Side-chain substitutions in a nanobody against an SCP2 domain protein

The target is an SCP2 sterol-binding domain-containing protein from Sporolactobacillaceae, or possibly one domain of it.

Target sequence: MLRERSEHFIDALSQKPSLTPLYKNRRFTVEIQDGYERVWIELADGKCRLLDTEPLEVDITVSGDAQMIETLMDGRERMLLMDEEGRLEVDGTLRNLLALESLFVLTGDEADSWHHRA

Starting nanobody sequence: QVQLQESGGGLVQAGGSLRLSCAASGNISTFRYMGWYRQAPGKERELVASISRFGRTIYADSVKGRFTISRDNAKNTVYLQMNSLKPEDTAVYYCAATNIRIYGGERYSPEYYTYWGQGTQVTVSS

Folding the sequences together gives this model.
Amino acid sequence: MLRERSEHFIDALSQKPSLTPLYKNRRFTVEIQDGYERVWIELADGKCRLLDTEPLEVDITVSGDAQMIETLMDGRERMLLMDEEGRLEVDGTLRNLLALESLFVLTGDEADSWHHRA
Amino acid sequence: QVQLQESGGGLVQAGGSLRLSCAASGNISTFRYMGWYRQAPGKERELVASISRFGRTIYADSVKGRFTISRDNAKNTVYLQMNSLKPEDTAVYYCAATNIRIYGGERYSPEYYTYWGQGTQVTVSS
């Protein structure tokens, strides 16, 4: 589930090159865990990919239960608000956290249509 | 209003093990961080280990590989398992908790912890 959602996020991001300025001039690695799985996503040089092995260092950590991680990665709520409310735990520099939050929100808008069906 | 009660301290020989417990009067799952700090005579209070609400742990370099922090939400208790104890581990150990959100790693500074236990003495003899 977490790996599949991460692949969906990466695919959605690849289809929106207008978001590349949020990460093109730097490199950062994100660790996400939901209590069942851990994944590592690298954003570097205008590219986003899943890592196959645990990296030596991570710049951002995100932890939460599976439903909260799903809500986050679908872009339905803002990451730092979820953290403030205690539904997630995030750590990293504020600049990196704001960039990641924007990527989740902005890749999720086109996916929201499936949540509006009656 | 939150009270933290440490137990499990005592005298132990070098190379021995000890397990500290911290029972909380409130629900420990509501704190962002809980942890253990220690203070030896004439020294500043220092982080030993911290555990977040979602189980992410951090350890001081001097205890990595020897100490393990854990929690049991059903018993409302945080534990510190201390193995391979050394005389330099001799200190008063304090349980601490906070809801303060801090980004960028400064969350481990004792000034950001709101609630403190009274401490339990750990003495490691050679």

All structures and outcomes here are computed predictions, and none has been measured in the laboratory.

1. The variant with Y to H at binder position 33 (numbering is sequential along each chain) looks, in the prediction, like a better binder than the starting design. In this CDR1 position, both rings only graze target E89. The benefit may be indirect, since binder R101 gains a salt bridge with target E84 and binder R107 a hydrogen bond to the backbone of target V90. H33 is carried forward.

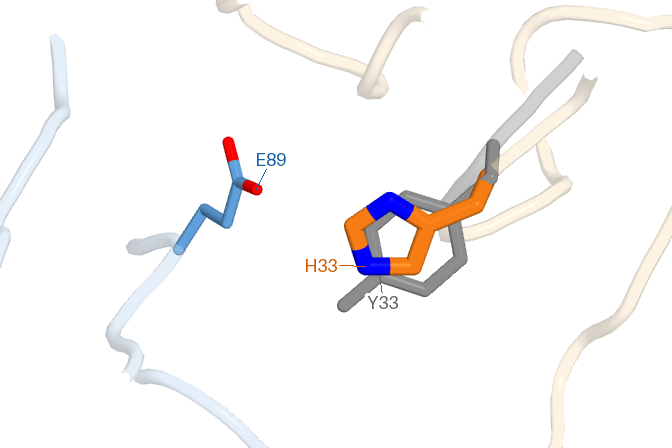
Y to H at position 33 beside target E89, with the old side chain gray, the new one orange and the target blue. In every panel, a dashed line is a polar contact in that particular model; some don't hold up in repeat predictions, and the text doesn't count them.

2. With F to I at position 54 and I to R at position 102, the binder is expected to underperform the best design so far. F54 in CDR2 lies against target S63, G64, R87, L88 and E89, whereas I102 in CDR3 only brushes target D91. The variant cannot be placed reliably on the target. Losing the broad aromatic face is a plausible cause, but the two effects cannot be separated, and neither substitution is kept.

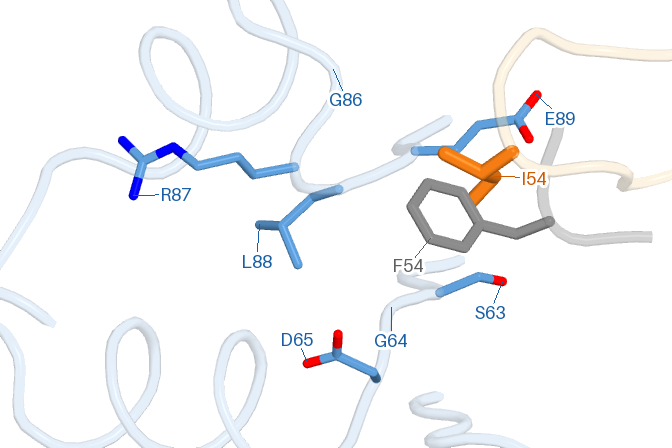
F to I at position 54, with target S63, G64 and R87 to E89.

3. For R to N at position 107, the predicted effect on binding is neutral. This CDR3 arginine forms a salt bridge with target D91 and a hydrogen bond to the backbone of target V90. The shorter asparagine makes no lasting contact, and binder R32, R101 and Y103 also lose interactions. Exposed ion pairs compete with water, which may be why this one seems dispensable. R107 stays.

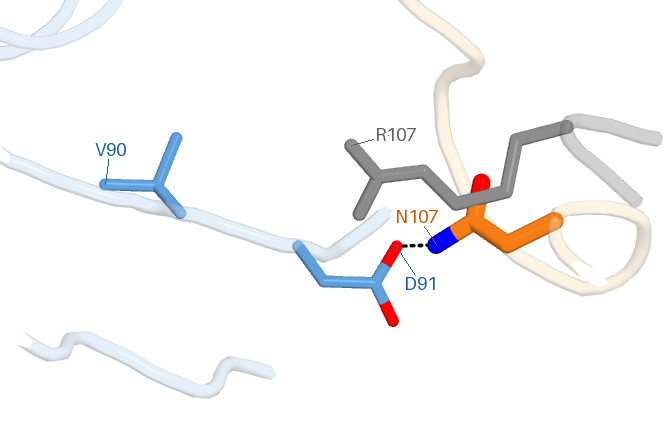
R to N at position 107, with target V90 and D91.

4. The next step tests Y to K at position 108, which is predicted to bind more weakly than the best design so far. The CDR3 tyrosine only skims target D91, and lysine finds no stable partner despite its complementary charge. Binder R101 loses its hydrogen bond to the backbone of target L80, and binder Y103 loses contact with target L80 and L94, suggesting that Y108 helps shape the loop. The tyrosine is retained.

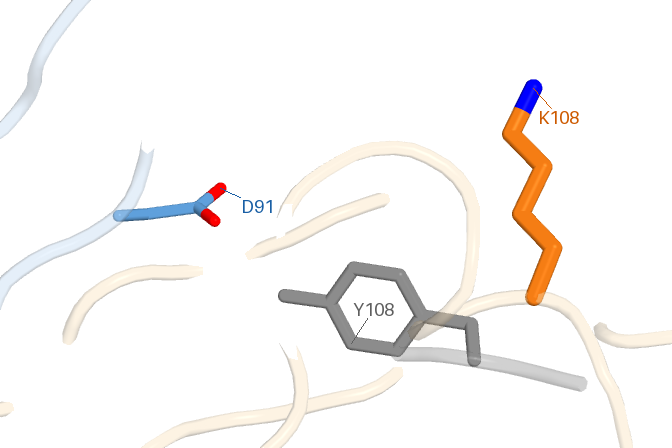
Y to K at position 108, with target D91.

5. With T to S at position 30 and Y to E at position 103, the interface is predicted to bind better. Position 30 in CDR1 has no persistent target contact before or after. Y103 in CDR3 rests against target L80, D83, V90, L94 and L97 and hydrogen-bonds to D83, while the glutamate lies against target G92 and T93 in a shifted pose. Binder R32 gains a salt bridge with target E89, and binder H33 a hydrogen bond to target D91, although binder R32, S52 and R101 give up earlier hydrogen bonds. Glutamate is a poor match for the tyrosine's nonpolar and acidic surroundings, so the gain may come from the rearrangement as a whole. Both substitutions are carried forward, with their separate shares unknown.

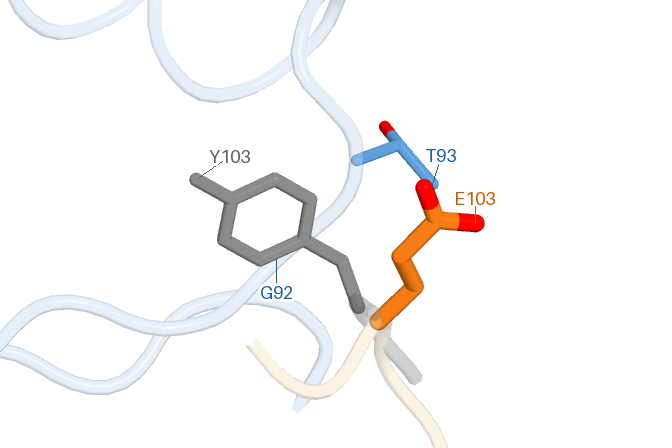
Y to E at position 103 near target G92 and T93, with the old binder laid onto the new pose.

6. R to S at position 32 and R to H at position 101, placed in the best design so far, shift predicted binding sharply for the worse. Binder R32 forms salt bridges with target D83 and E89. Binder R101 also pairs with D83, hydrogen-bonds to the backbone of target V90 and lies along target V90, D91 and L97. No dependable pose emerges, plausibly because serine and the mostly neutral histidine lack the reach and charge for this acidic surface. Both arginines stay.

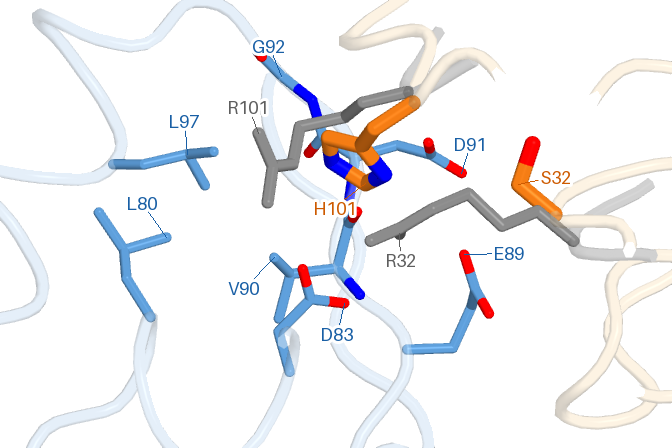
R to H at position 101 and R to S at position 32 near target D83, E89, V90 and L97, with the variant laid onto the earlier pose.

7. The variant with H to R at position 33 and F to K at position 54 looks, as modelled, like a far worse binder. Binder H33 hydrogen-bonds to target D91, while binder F54 covers the patch around target G64 and L88 and bonds through its backbone to target Q33. The variant's position on the target is uncertain. Either substitution could be responsible, but extra positive charge does not appear sufficient in itself, even near acidic residues. Both are dropped.

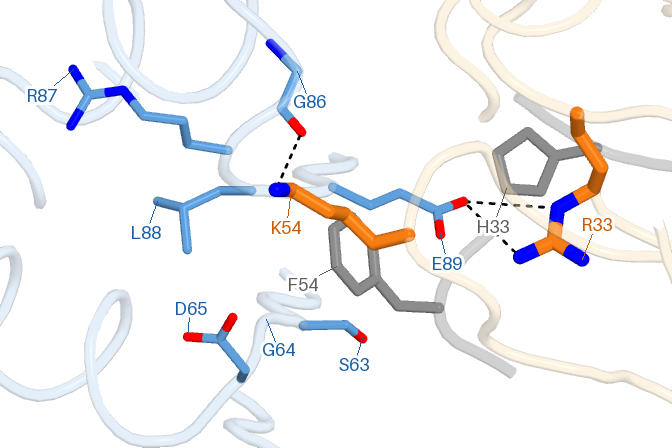
F to K at position 54 and H to R at position 33, with target S63 to D65 and G86 to E89.

8. With I to F at position 102, the binder is expected to track the best design so far closely. Both residues hydrogen-bond through their backbone to target D91 and G92, an interaction that needs no particular side chain. The ring adds contact with D91 but brings no evident benefit, so the next step starts from I102.

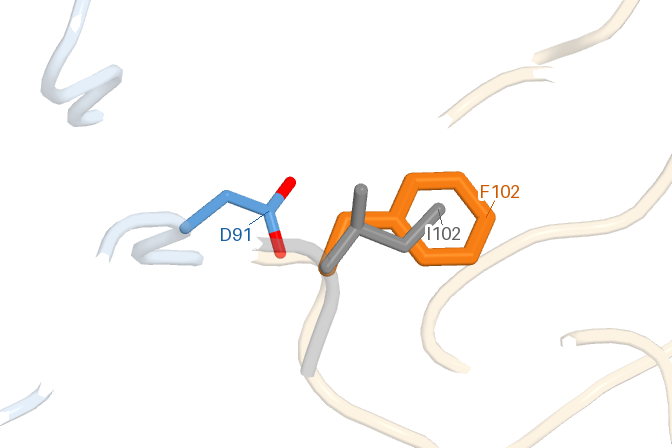
I to F at position 102, with target D91.

9. For F to A at position 54 with G to E at position 105, the computed verdict on binding is strongly unfavorable. Alanine removes the ring that spans target S63, G64 and R87 to E89. G105 in CDR3 has no regular target contact, but glutamate there could restrict the loop or be repelled by the target's carboxylates. Without a reliable pose, both explanations remain open, and neither substitution is kept.

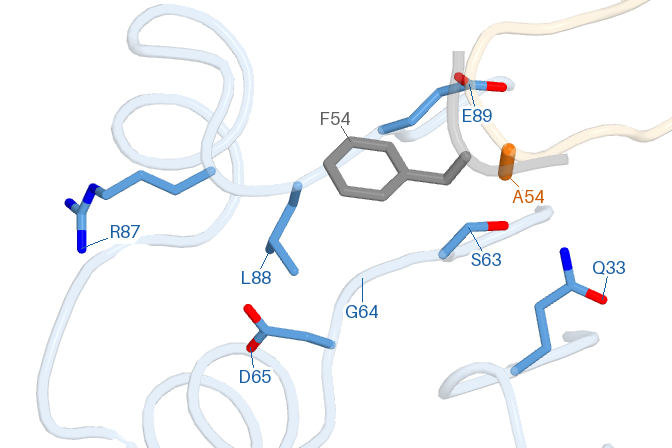
F to A at position 54, with target Q33, S63, G64 and R87 to E89.

10. This step tests R to S at position 32 with G to W at position 104, and predicted binding is far weaker. Serine cannot preserve the salt bridges from binder R32 to target D83 and E89. G104 in CDR3 sits at the fringe of target D59 and G92, where tryptophan may be too bulky or may alter the turn. The variant has no well-defined placement, and the pair is discarded.

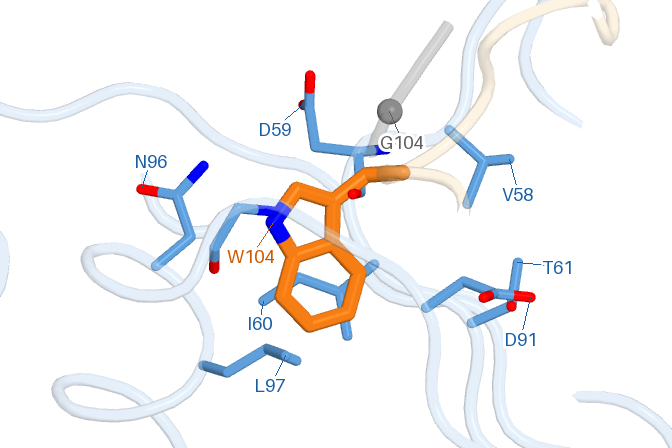
G to W at position 104 near target V58 to T61, D91 and T93, with the variant laid onto the earlier pose.

11. With R to W at position 101, the interface is predicted to bind far worse. No trustworthy pose remains, and here a single substitution is responsible. Tryptophan offers nonpolar surface for target V90 and L97 but cannot replace the salt bridge with target D83. The site probably favors arginine's combination of a slender, flexible stem and a charged, hydrogen-bonding tip. R101 stays.

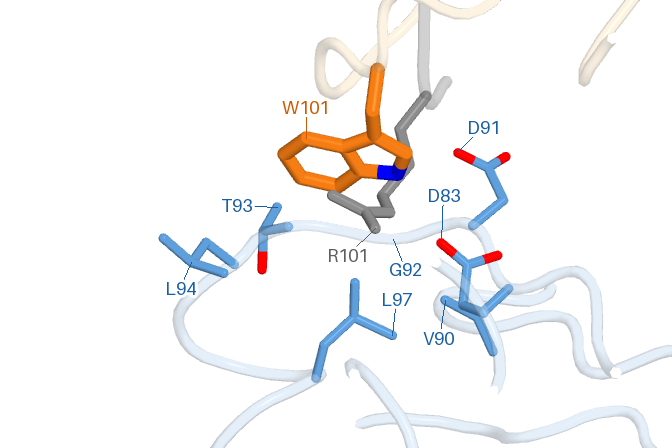
R to W at position 101, with target D83, V90 to L94 and L97.

12. R to N at position 101 and G to L at position 104, introduced together, shift computed binding very unfavorably. Asparagine is uncharged and probably too short to reach target D83 while lying against target V90 and L97. Leucine adds bulk where glycine only just meets the target. The binder cannot be positioned with confidence, so the loss cannot be divided between them, and both are rejected.

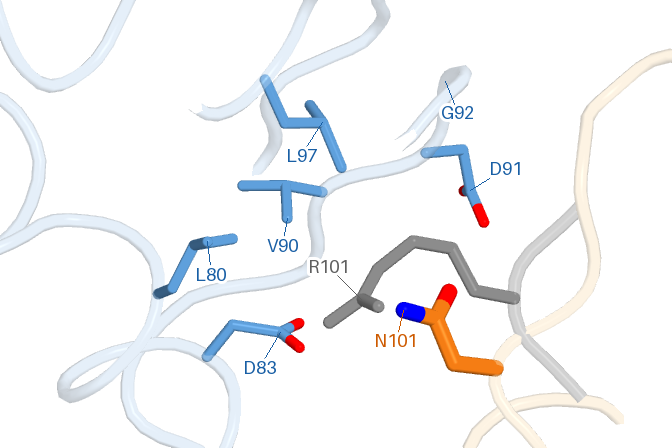
R to N at position 101, with target D83, V90, D91 and L97.

13. The variant with R to G at position 53 looks, in the prediction, like neither a better nor a worse binder. This CDR2 arginine's salt bridge with target E89 disappears, as does the one from binder R32 to E89. In exchange, the glycine backbone and binder S52 hydrogen-bond to E89, and binder R56 settles against target Q33. The new contacts seem to offset the old, and R53 is retained.

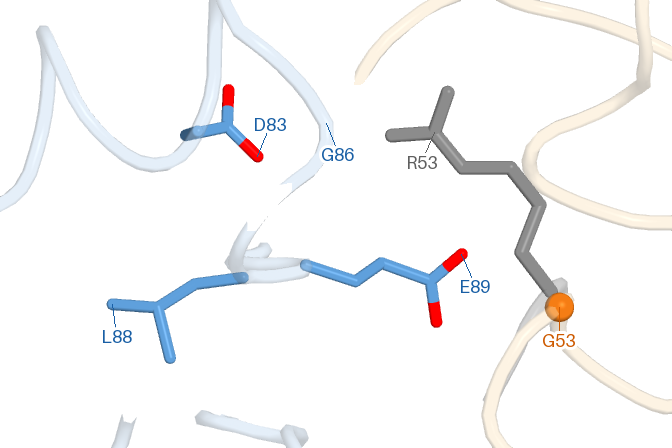
R to G at position 53, with target D83, G86, L88 and E89.

14. With F to L at position 54, the binder is expected to fall short of the best design so far. Leucine still touches target L88 and E89 but loses target S63, G64 and R87, along with the backbone hydrogen bond to target Q33. Hydrogen bonds from binder S52 and the R53 backbone replace the salt bridges from binder R32 and R53 to E89. Hydrophobicity alone thus appears insufficient, and the flat ring probably fits this patch better. F54 stays.

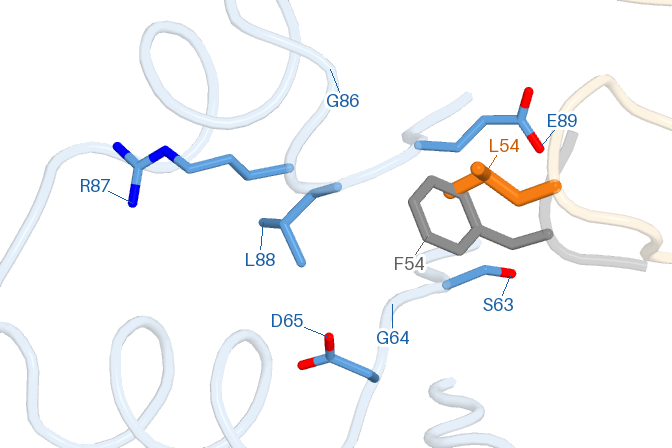
F to L at position 54, with target S63, G64 and R87 to E89.

15. For S to N at position 52 with I to F at position 102, the predicted verdict on binding is strongly favorable. S52 in CDR2 hardly reaches target E89, whereas the longer asparagine lies against it and hydrogen-bonds to target S63. Neighboring binder R53 gains a salt bridge with target D83 and hydrogen bonds to the backbones of target D83 and L88. Binder F102 rests on target D91 and keeps the backbone bond to target G92, though not the one to D91. Binder F54 also loses its bond to target Q33, and binder R101 its contact with D91. Since F102 alone is neutral in step 8, the gain appears to require N52, either by itself or in cooperation with the ring. Both are carried forward.

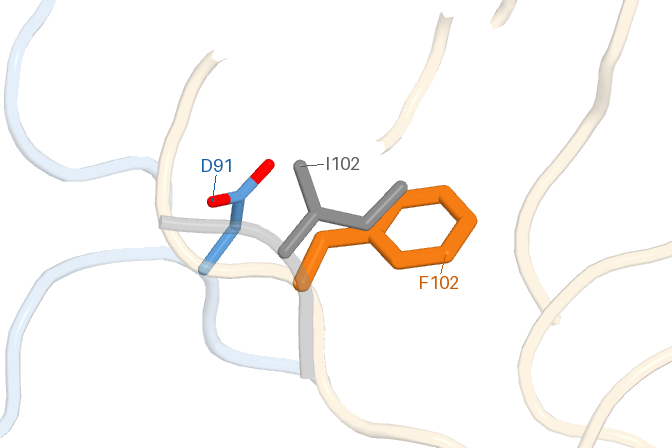
I to F at position 102, beside target D91.

16. This step tests N to R at position 52 with R to G at position 101, and the binder is predicted to bind far more weakly. Arginine may be too long for the place where N52 bonds to target S63. Glycine removes the side chain that now lies on target V90 and L97 and bonds to the backbone of target G92. Net charge is unchanged, yet no convincing pose is found, suggesting that an arginine's location matters. Neither substitution is kept.

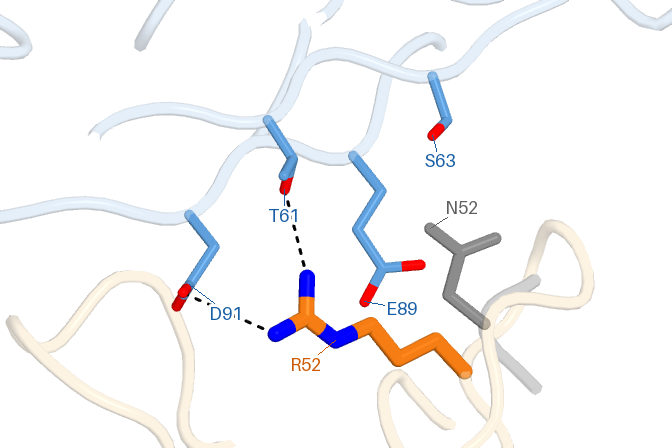
N to R at position 52, with target T61, S63, E89 and D91.

17. With F to W at position 102, the modelled interface binds worse. Tryptophan keeps the phenylalanine's contacts and adds packing against target G92 and a backbone hydrogen bond to target D91, while binder R107 gains a bond to the backbone of target V58. These contacts do not explain the decline. F102 stays.

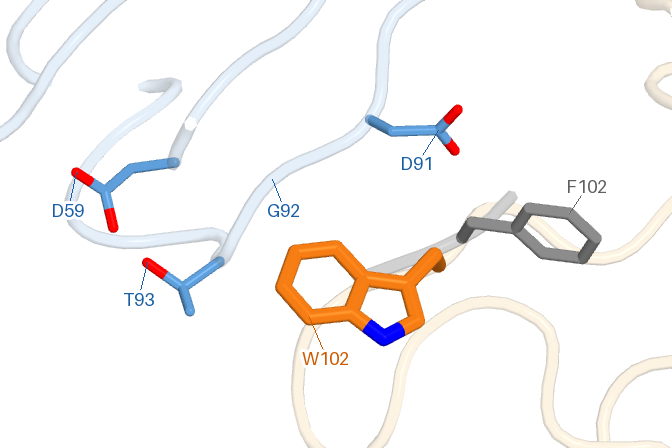
F to W at position 102, with target D59 and D91 to T93.

18. R to H at position 32 and R to K at position 53, placed in the best design so far, greatly weaken predicted binding. Both arginines form salt bridges with target D83 and E89, and R53 also bonds to the backbones of target D83 and L88. The variant has no reliable pose. Histidine largely gives up the charge, and lysine lacks arginine's planar array of hydrogen-bond donors, so either could undo this network. Both are discarded.

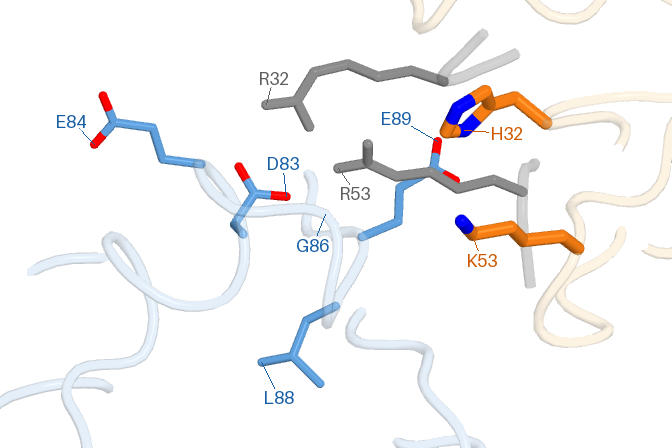
R to K at position 53 and R to H at position 32, with target D83, G86, L88 and E89.

The best design overall is that of step 15, which differs from the start by S30, H33, N52, F102 and E103. It is predicted to bind far better than the starting nanobody, with moderate confidence in the modelled interface.

Final sequence: QVQLQESGGGLVQAGGSLRLSCAASGNISSFRHMGWYRQAPGKERELVASINRFGRTIYADSVKGRFTISRDNAKNTVYLQMNSLKPEDTAVYYCAATNIRFEGGERYSPEYYTYWGQGTQVTVSS

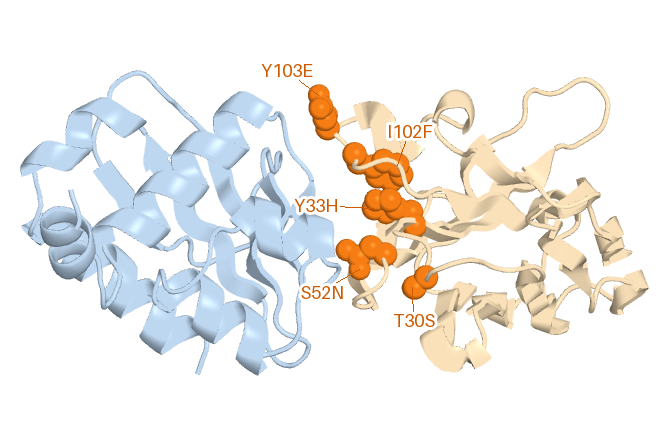
The whole final complex, with the target pale blue, the binder pale orange and the side chains that differ from the start as orange spheres.

The predictions favor a binder that meets this target's acidic residues and exposed backbone with well-placed arginines. Binder R32 and R53 engage target D83 and E89, although R53 is dispensable before N52 and F102 arrive, and R32 is never changed alone. Binder R101 lies on target V90 and L97, and every variant lacking it fares far worse. Binder R56, which is never varied, pairs with target E31, while binder R107 tolerates asparagine in an early design.

Among uncharged residues, the predictions favor phenylalanine at binder position 54, across target S63, G64 and R87 to E89. They also favor asparagine at position 52, bonding to target S63, together with phenylalanine at position 102, whose backbone pairs with target G92. Histidine is preferred to tyrosine at position 33, and the binder's S30 and E103 are favored as a pair.

The predictions argue against aliphatic residues at position 54, tryptophan at 101 or 102, and lysine at 108. Larger residues in place of binder G104 and G105 are suspect, though tested only alongside other substitutions. Every variant that introduces a new arginine or lysine is predicted to bind worse, so positive charge appears useful only where the side chain also fits.